The starting design is a nanobody modelled against a thioredoxin family protein from Pseudomonadota, with all three CDRs meeting a site made mostly of loops.

Target: MPSTRPRLRLFSRAWCHLCHDMLVALEALRDEPGQVAFEIEVLDVDTDPLLEQRYDELVPVLADACGNELCHYFLDAVKVREYLSAFR

Starting nanobody: QVQLVESGGGLVQPGGSLRLSCAASGFTIDDRFMTWVRQAPGKGPEWIATIIPLGIIYYADSTKGRFTISRDNAKNTLYLQMTSLKPEDTALYYCARARSLSYHVEAYLYRGPGTQVTVSS

This is the structural model for those sequences.
Amino acid sequence: MPSTRPRLRLFSRAWCHLCHDMLVALEALRDEPGQVAFEIEVLDVDTDPLLEQRYDELVPVLADACGNELCHYFLDAVKVREYLSAFR
Amino acid sequence: QVQLVESGGGLVQPGGSLRLSCAASGFTIDDRFMTWVRQAPGKGPEWIATIIPLGIIYYADSTKGRFTISRDNAKNTLYLQMTSLKPEDTALYYCARARSLSYHVEAYLYRGPGTQVTVSS
């Protein structure tokens, strides 16, 4: 049975320097040799009032598919690799 | 009610120094994106510096090395120490609470009325 490809959710907004930096760092992590293939879903918190209420000034927030936060402001590669390890 | 009130502006000679203050009320500044912005007559707003909730500081290139942002969390006050002032630094300076680290006004939630800095011989 094929395993589901992991999906990471990046809660972000326009005009956000840290959001851009986190996405770039996350894409670089994905491009590492031997890295687990994963999807990145970028969500603009300002298009959904519930996301804005929850994340607002915490963006960027990187979360797993279940909505559990892995890190915010800066990429925590250790935590992301730990999460991805379940999908090897 | 959120308020930001700037003070410390004035007339200063080129090469001089000023310290601007921004007293905040209605929220605590230590966990917010706190920003200094200036606007010269007839120009758009220019981002100067931001201190983010973690305390990391970012500066615009135009004033980097001459201006220092800081905060006193006990007084709930943001500061901008300006040195080596030039005539082109003449502007209305205001502080803002922003949604994120950004040089665009779309990221600014609240701002103060500003304090005028005039650099002239």

CDR2 covers the target's Tyr73 and Phe74, CDR3 lies along target residues Trp15 to Leu18, and arginines from CDR1 and CDR3 pair with acidic target side chains. Numbering is sequential along each chain. All structures and outcomes here are computed from predicted interfaces rather than measured. Each round modifies the baseline, the best design so far, and only substitutions that improve on it are kept.

What happens with Ile52Thr and Arg99Trp? The binder's Ile52 touches target Phe74, while Arg99 lies against target Arg13 and forms salt bridges with Asp46, Glu52 and Asp56.

Result: The pair is predicted to weaken binding greatly. The nanobody cannot be placed reliably, perhaps because it gives up both nonpolar contact and charge pairing.

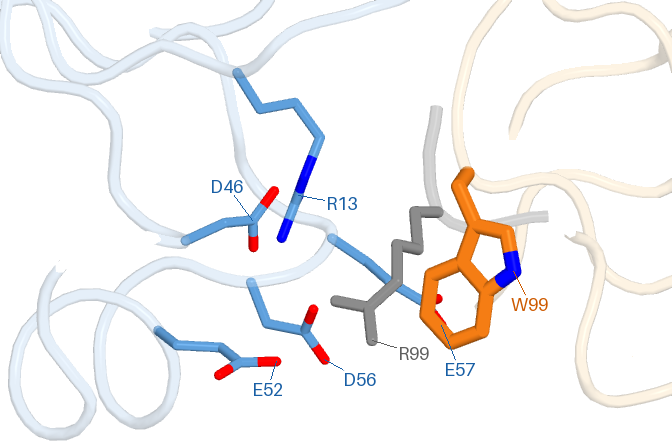
Arg99Trp overlaid on the baseline pose, with the old side chain gray, the new one orange, and target residues including Arg13, Asp46 and Asp56 blue. Throughout, dashed lines are the polar contacts of just the one model drawn; some don't hold up in repeat predictions, and the text doesn't count them.

Does Tyr103Thr matter, when this CDR3 tyrosine has no consistent contact with the target?

Result: It is predicted to be helpful and joins the baseline. The threonine makes no lasting contact either, and binder Arg99 loses its bridge to target Asp56, so the contacts do not explain the gain.

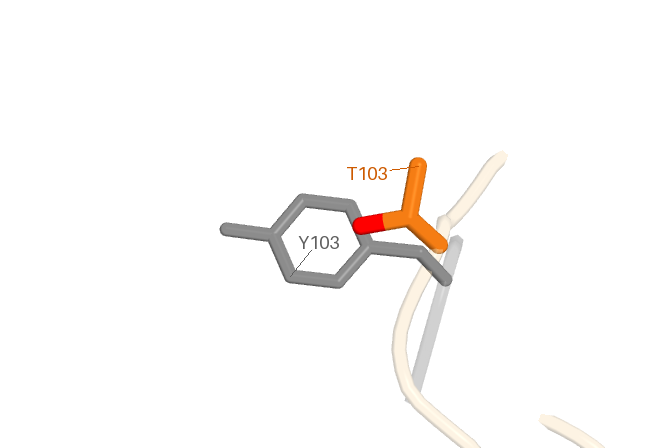
Tyr103Thr, with no target residue near enough to show.

What about Pro53Asp, where the CDR2 proline rests against target Tyr73?

Result: The variant underperforms badly in silico, and its placement is uncertain. A carboxylate probably suits the aromatic neighbour less than proline's rigid, nonpolar ring does.

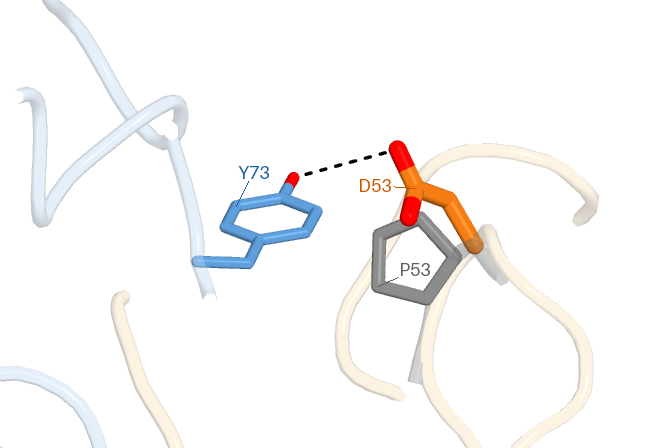
Pro53Asp beside target Tyr73.

How do Ser102Arg and Glu106Gln fare? Both original CDR3 residues touch target Trp15, and the serine hydrogen-bonds to its backbone.

Result: This is expected to be a much weaker binder. No dependable complex emerges. Arginine may not fit where serine bonds, though neither substitution is tested alone.

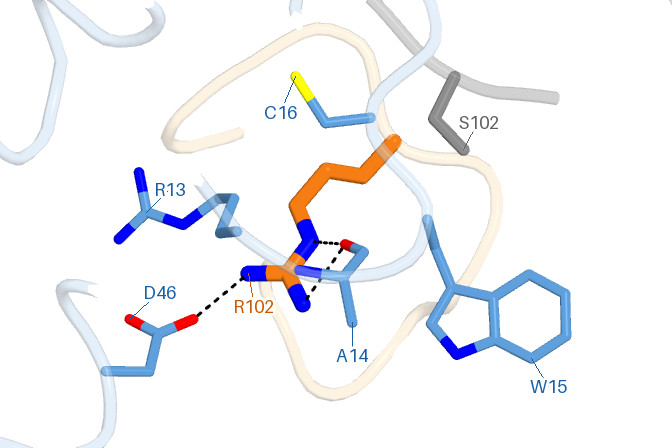
Ser102Arg near target Arg13, Trp15 and Cys16.

What if Phe33Arg accompanies Ser102Met? Phe33 in CDR1 contacts target Leu18 and Tyr73, and Ser102 bonds to the target backbone at Trp15.

Result: The combination is predicted to be very harmful, leaving the binding mode unresolved. Putting charge on a hydrophobic patch and removing the serine hydroxyl are both plausible causes.

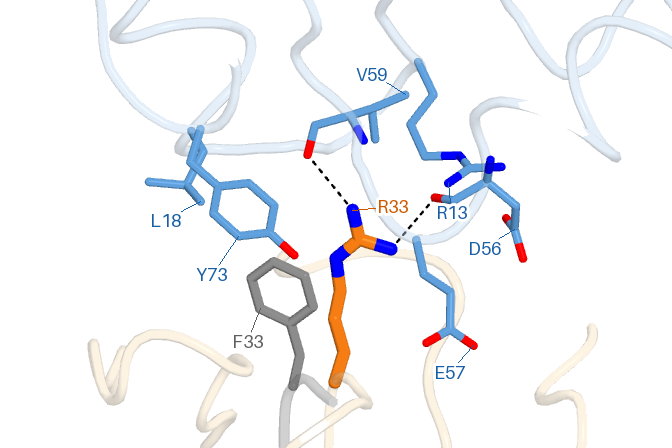
Phe33Arg with target residues including Leu18, Val59 and Tyr73.

What do Leu54Phe and Arg97His do? Leu54 in CDR2 touches target Tyr73 and Phe74, while Arg97 in CDR3 forms a salt bridge with target Glu57.

Result: They are predicted to weaken binding. Phe54 keeps only the Tyr73 contact, and His97 offers Glu57 a hydrogen bond in place of the charge pair. Either loss could be responsible.

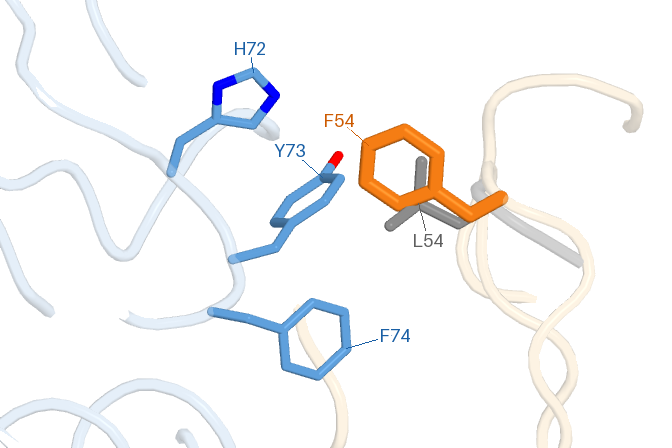
Leu54Phe beside target His72, Tyr73 and Phe74.

What follows from Tyr58Trp with Ser100Gly? Tyr58 in CDR2 only grazes target Leu18 and Phe74. Ser100 in CDR3 touches target Cys16 and hydrogen-bonds to the Trp15 backbone.

Result: Predicted binding falls sharply, and no clear docking arrangement appears. Glycine removes a hydroxyl and may loosen the loop, while tryptophan may crowd the edge of the interface.

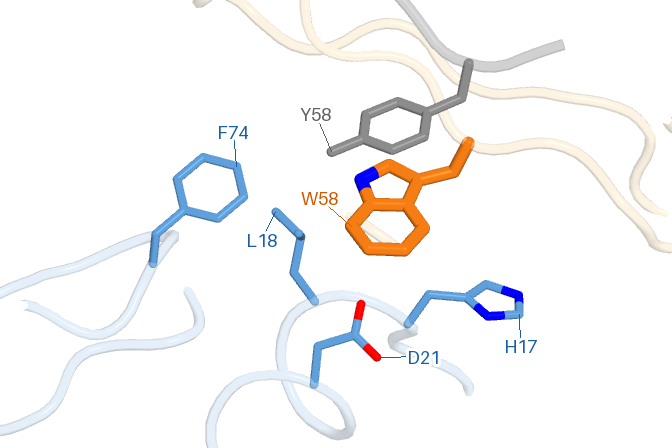
Tyr58Trp near target His17, Leu18, Asp21 and Phe74.

How does CDR3 respond to Leu101Lys and Ser102Trp? Leu101 lies against target His17 and Leu18, at a helix, and shares a backbone hydrogen bond with His17. Ser102 bonds to target Trp15.

Result: The design underperforms by a wide margin in silico and has no trustworthy placement. Burying a charge or replacing a small polar residue with a large ring could each explain this.

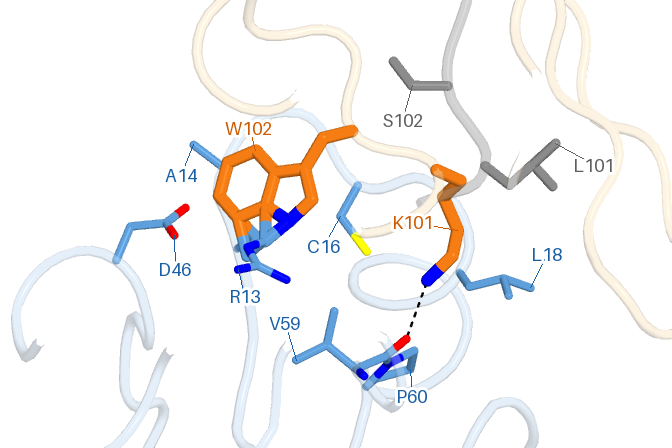
Leu101Lys and Ser102Trp among target residues including Arg13, Cys16 and Leu18.

What comes of Arg32His and Arg99Tyr? Arg32 in CDR1 pairs with target Glu57, and Arg99 now bridges to target Asp46 while touching Arg13.

Result: A far weaker binder is expected. Its orientation is uncertain, possibly because two positive charges facing acidic target residues disappear together.

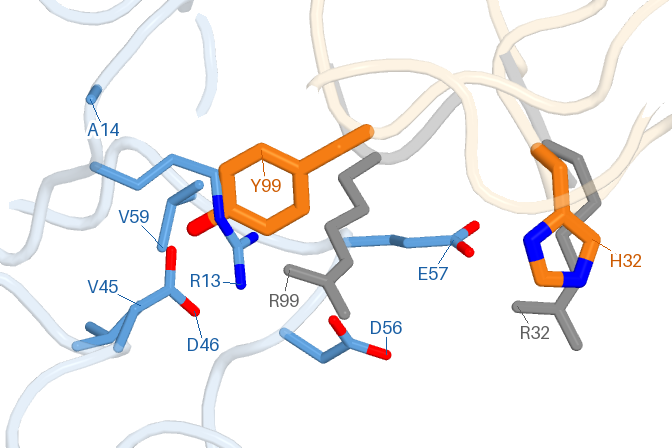
Arg32His and Arg99Tyr overlaid on the baseline pose near target Arg13, Asp46, Asp56 and Glu57.

And Phe33Trp with Arg99Leu? The phenylalanine sits against target Leu18 and Tyr73, and the arginine meets target Arg13 and Asp46.

Result: These substitutions are predicted to be strongly harmful, and the model finds no convincing fit. The larger ring, the missing salt bridge or both may be to blame.

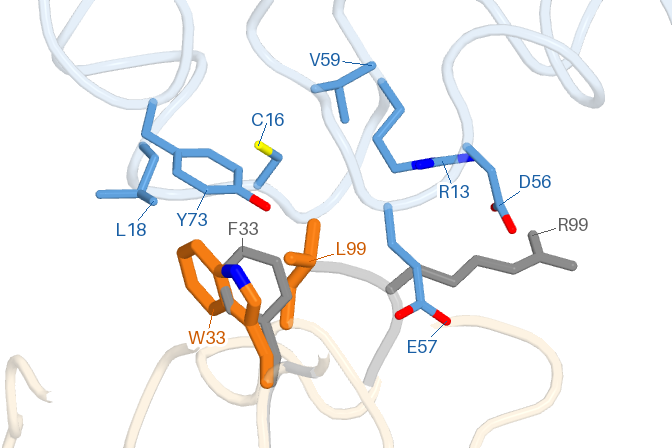
Phe33Trp and Arg99Leu overlaid on the baseline pose near target Arg13, Leu18, Glu57 and Tyr73.

Where do Glu106Val and Leu109Lys lead? In CDR3, Glu106 touches target Trp15, and Leu109 just brushes target Glu57.

Result: The pair is predicted to strengthen binding, and both enter the baseline. Val106 keeps the Trp15 contact, and Lys109 forms salt bridges with target Asp56 and Glu57. Binder Arg99 switches its bridge from Asp46 to Asp56 and now touches Glu57. Better charge matching is a likely reason, although the two contributions cannot be separated.

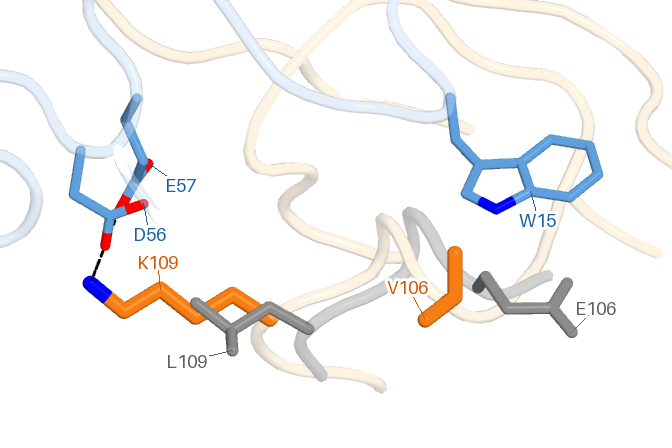
Glu106Val and Leu109Lys with target Trp15, Asp56 and Glu57.

What does Ser100Asn change, given that the serine touches target Cys16 and bonds to the Trp15 backbone?

Result: It outperforms the baseline in silico and is carried forward. Asn100 keeps both interactions, adds a hydrogen bond to target Arg13, and nestles against Arg13 and Val59. The longer amide seems to reach partners that serine cannot.

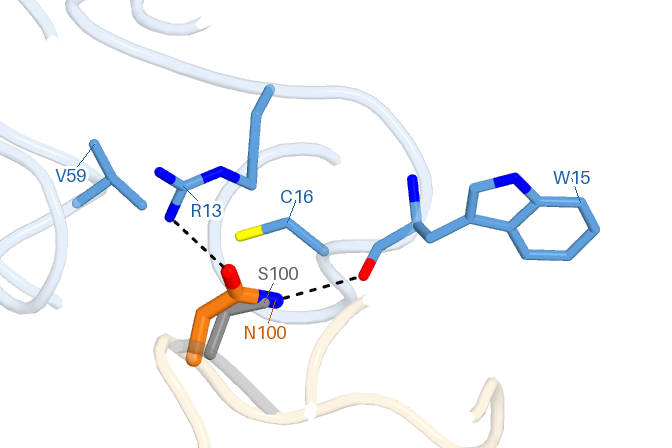
Ser100Asn among target Arg13, Trp15, Cys16 and Val59.

How about Ile52Tyr, where the CDR2 isoleucine leans on target Phe74?

Result: It is predicted to weaken binding substantially. Tyr52 still meets Phe74, but binder Leu54 loses target Tyr73 and binder Arg99 loses target Glu57. The bulkier ring may nudge the nanobody out of position.

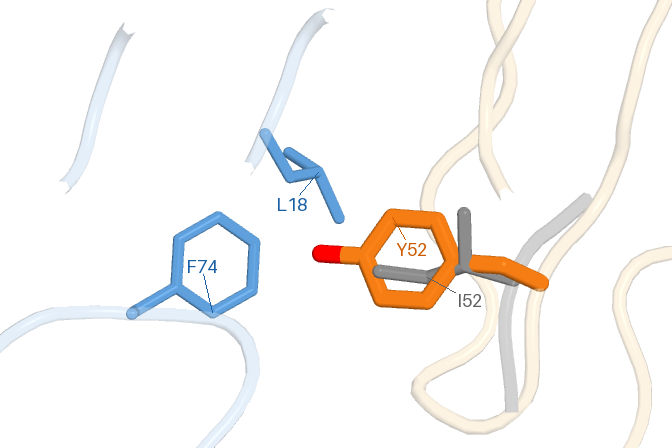
Ile52Tyr beside target Leu18 and Phe74.

What is the effect of Asn100Ile? The asparagine hydrogen-bonds to target Arg13 and the Trp15 backbone, and touches Cys16 and Val59.

Result: The variant is expected to be a much weaker binder. Ile100 contacts Arg13 and Cys16 but loses Val59 and both hydrogen bonds, suggesting that similar size cannot replace the polar amide.

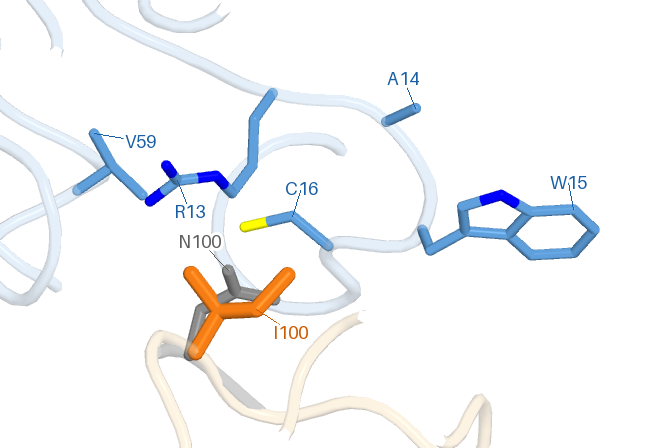
Asn100Ile near target Arg13, Trp15, Cys16 and Val59.

Which way does Arg99Ser go? The arginine bridges to target Asp56 and touches Glu57, but also lies against the like-charged Arg13.

Result: It is predicted to be harmful. Ser99 scarcely reaches these residues, and binder Asn100 loses its bond to target Arg13 and its contact with Val59. Arginine's reach and charge pairing apparently outweigh any repulsion.

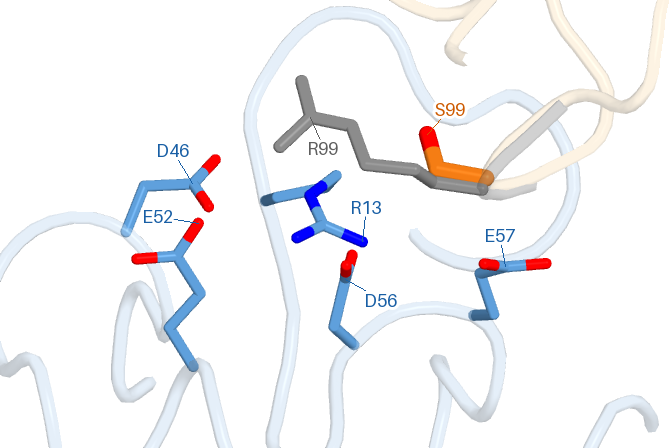
Arg99Ser with target residues including Arg13, Asp56 and Glu57.

What does Asn100Arg bring to the spot where asparagine meets target Arg13, Trp15, Cys16 and Val59?

Result: It underperforms severely in silico, with no reliable bound arrangement. Arginine is probably too long here and would bring more positive charge close to Arg13.

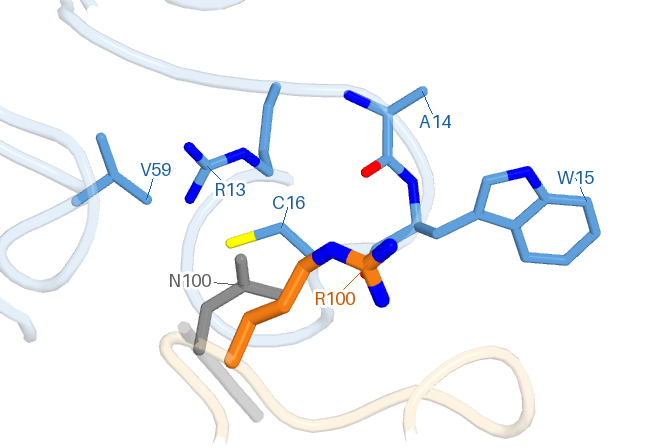
Asn100Arg overlaid on the baseline pose near target Arg13, Trp15, Cys16 and Val59.

The best design carries Ser100Asn, Tyr103Thr, Glu106Val and Leu109Lys. Its interface is modelled with confidence, and it is expected to be a much stronger binder than the starting nanobody.

Final nanobody: QVQLVESGGGLVQPGGSLRLSCAASGFTIDDRFMTWVRQAPGKGPEWIATIIPLGIIYYADSTKGRFTISRDNAKNTLYLQMTSLKPEDTALYYCARARNLSTHVVAYKYRGPGTQVTVSS

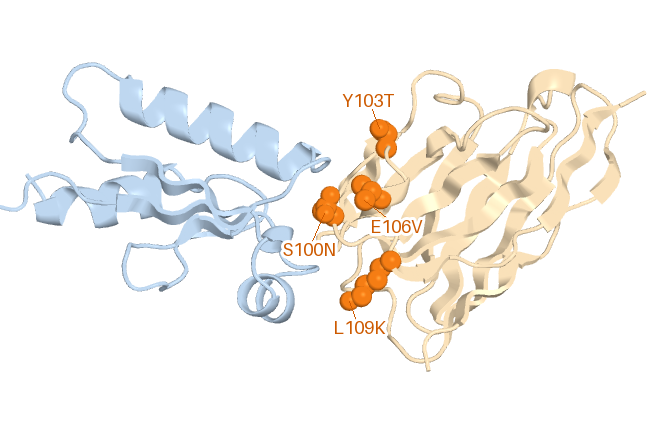
The final complex, with the target pale blue, the binder pale orange and the substituted side chains as orange spheres.

What, then, does this target want? The predictions favor positive side chains facing its Asp56 and Glu57, supplied by the binder's Arg32, Arg97, Arg99 and Lys109. At binder position 100 they favor a compact hydrogen-bonding residue, with asparagine ahead of serine and far ahead of isoleucine or arginine. Nearby, the binder's Leu101 and Ser102 bond to the target backbone, while His104 and Val106 cover target Trp15. Threonine is preferred to tyrosine at 103, for reasons the contacts leave open.

Over the target's Leu18, Tyr73 and Phe74, the predictions favor keeping the binder's hydrophobic Phe33, Ile52, Pro53, Leu54 and Ile56. They argue against a bulky ring at 52, a negative charge at 53 and shortening Arg99. Replacing Ser102 with a larger residue also looks unfavorable, though that evidence comes only from paired substitutions.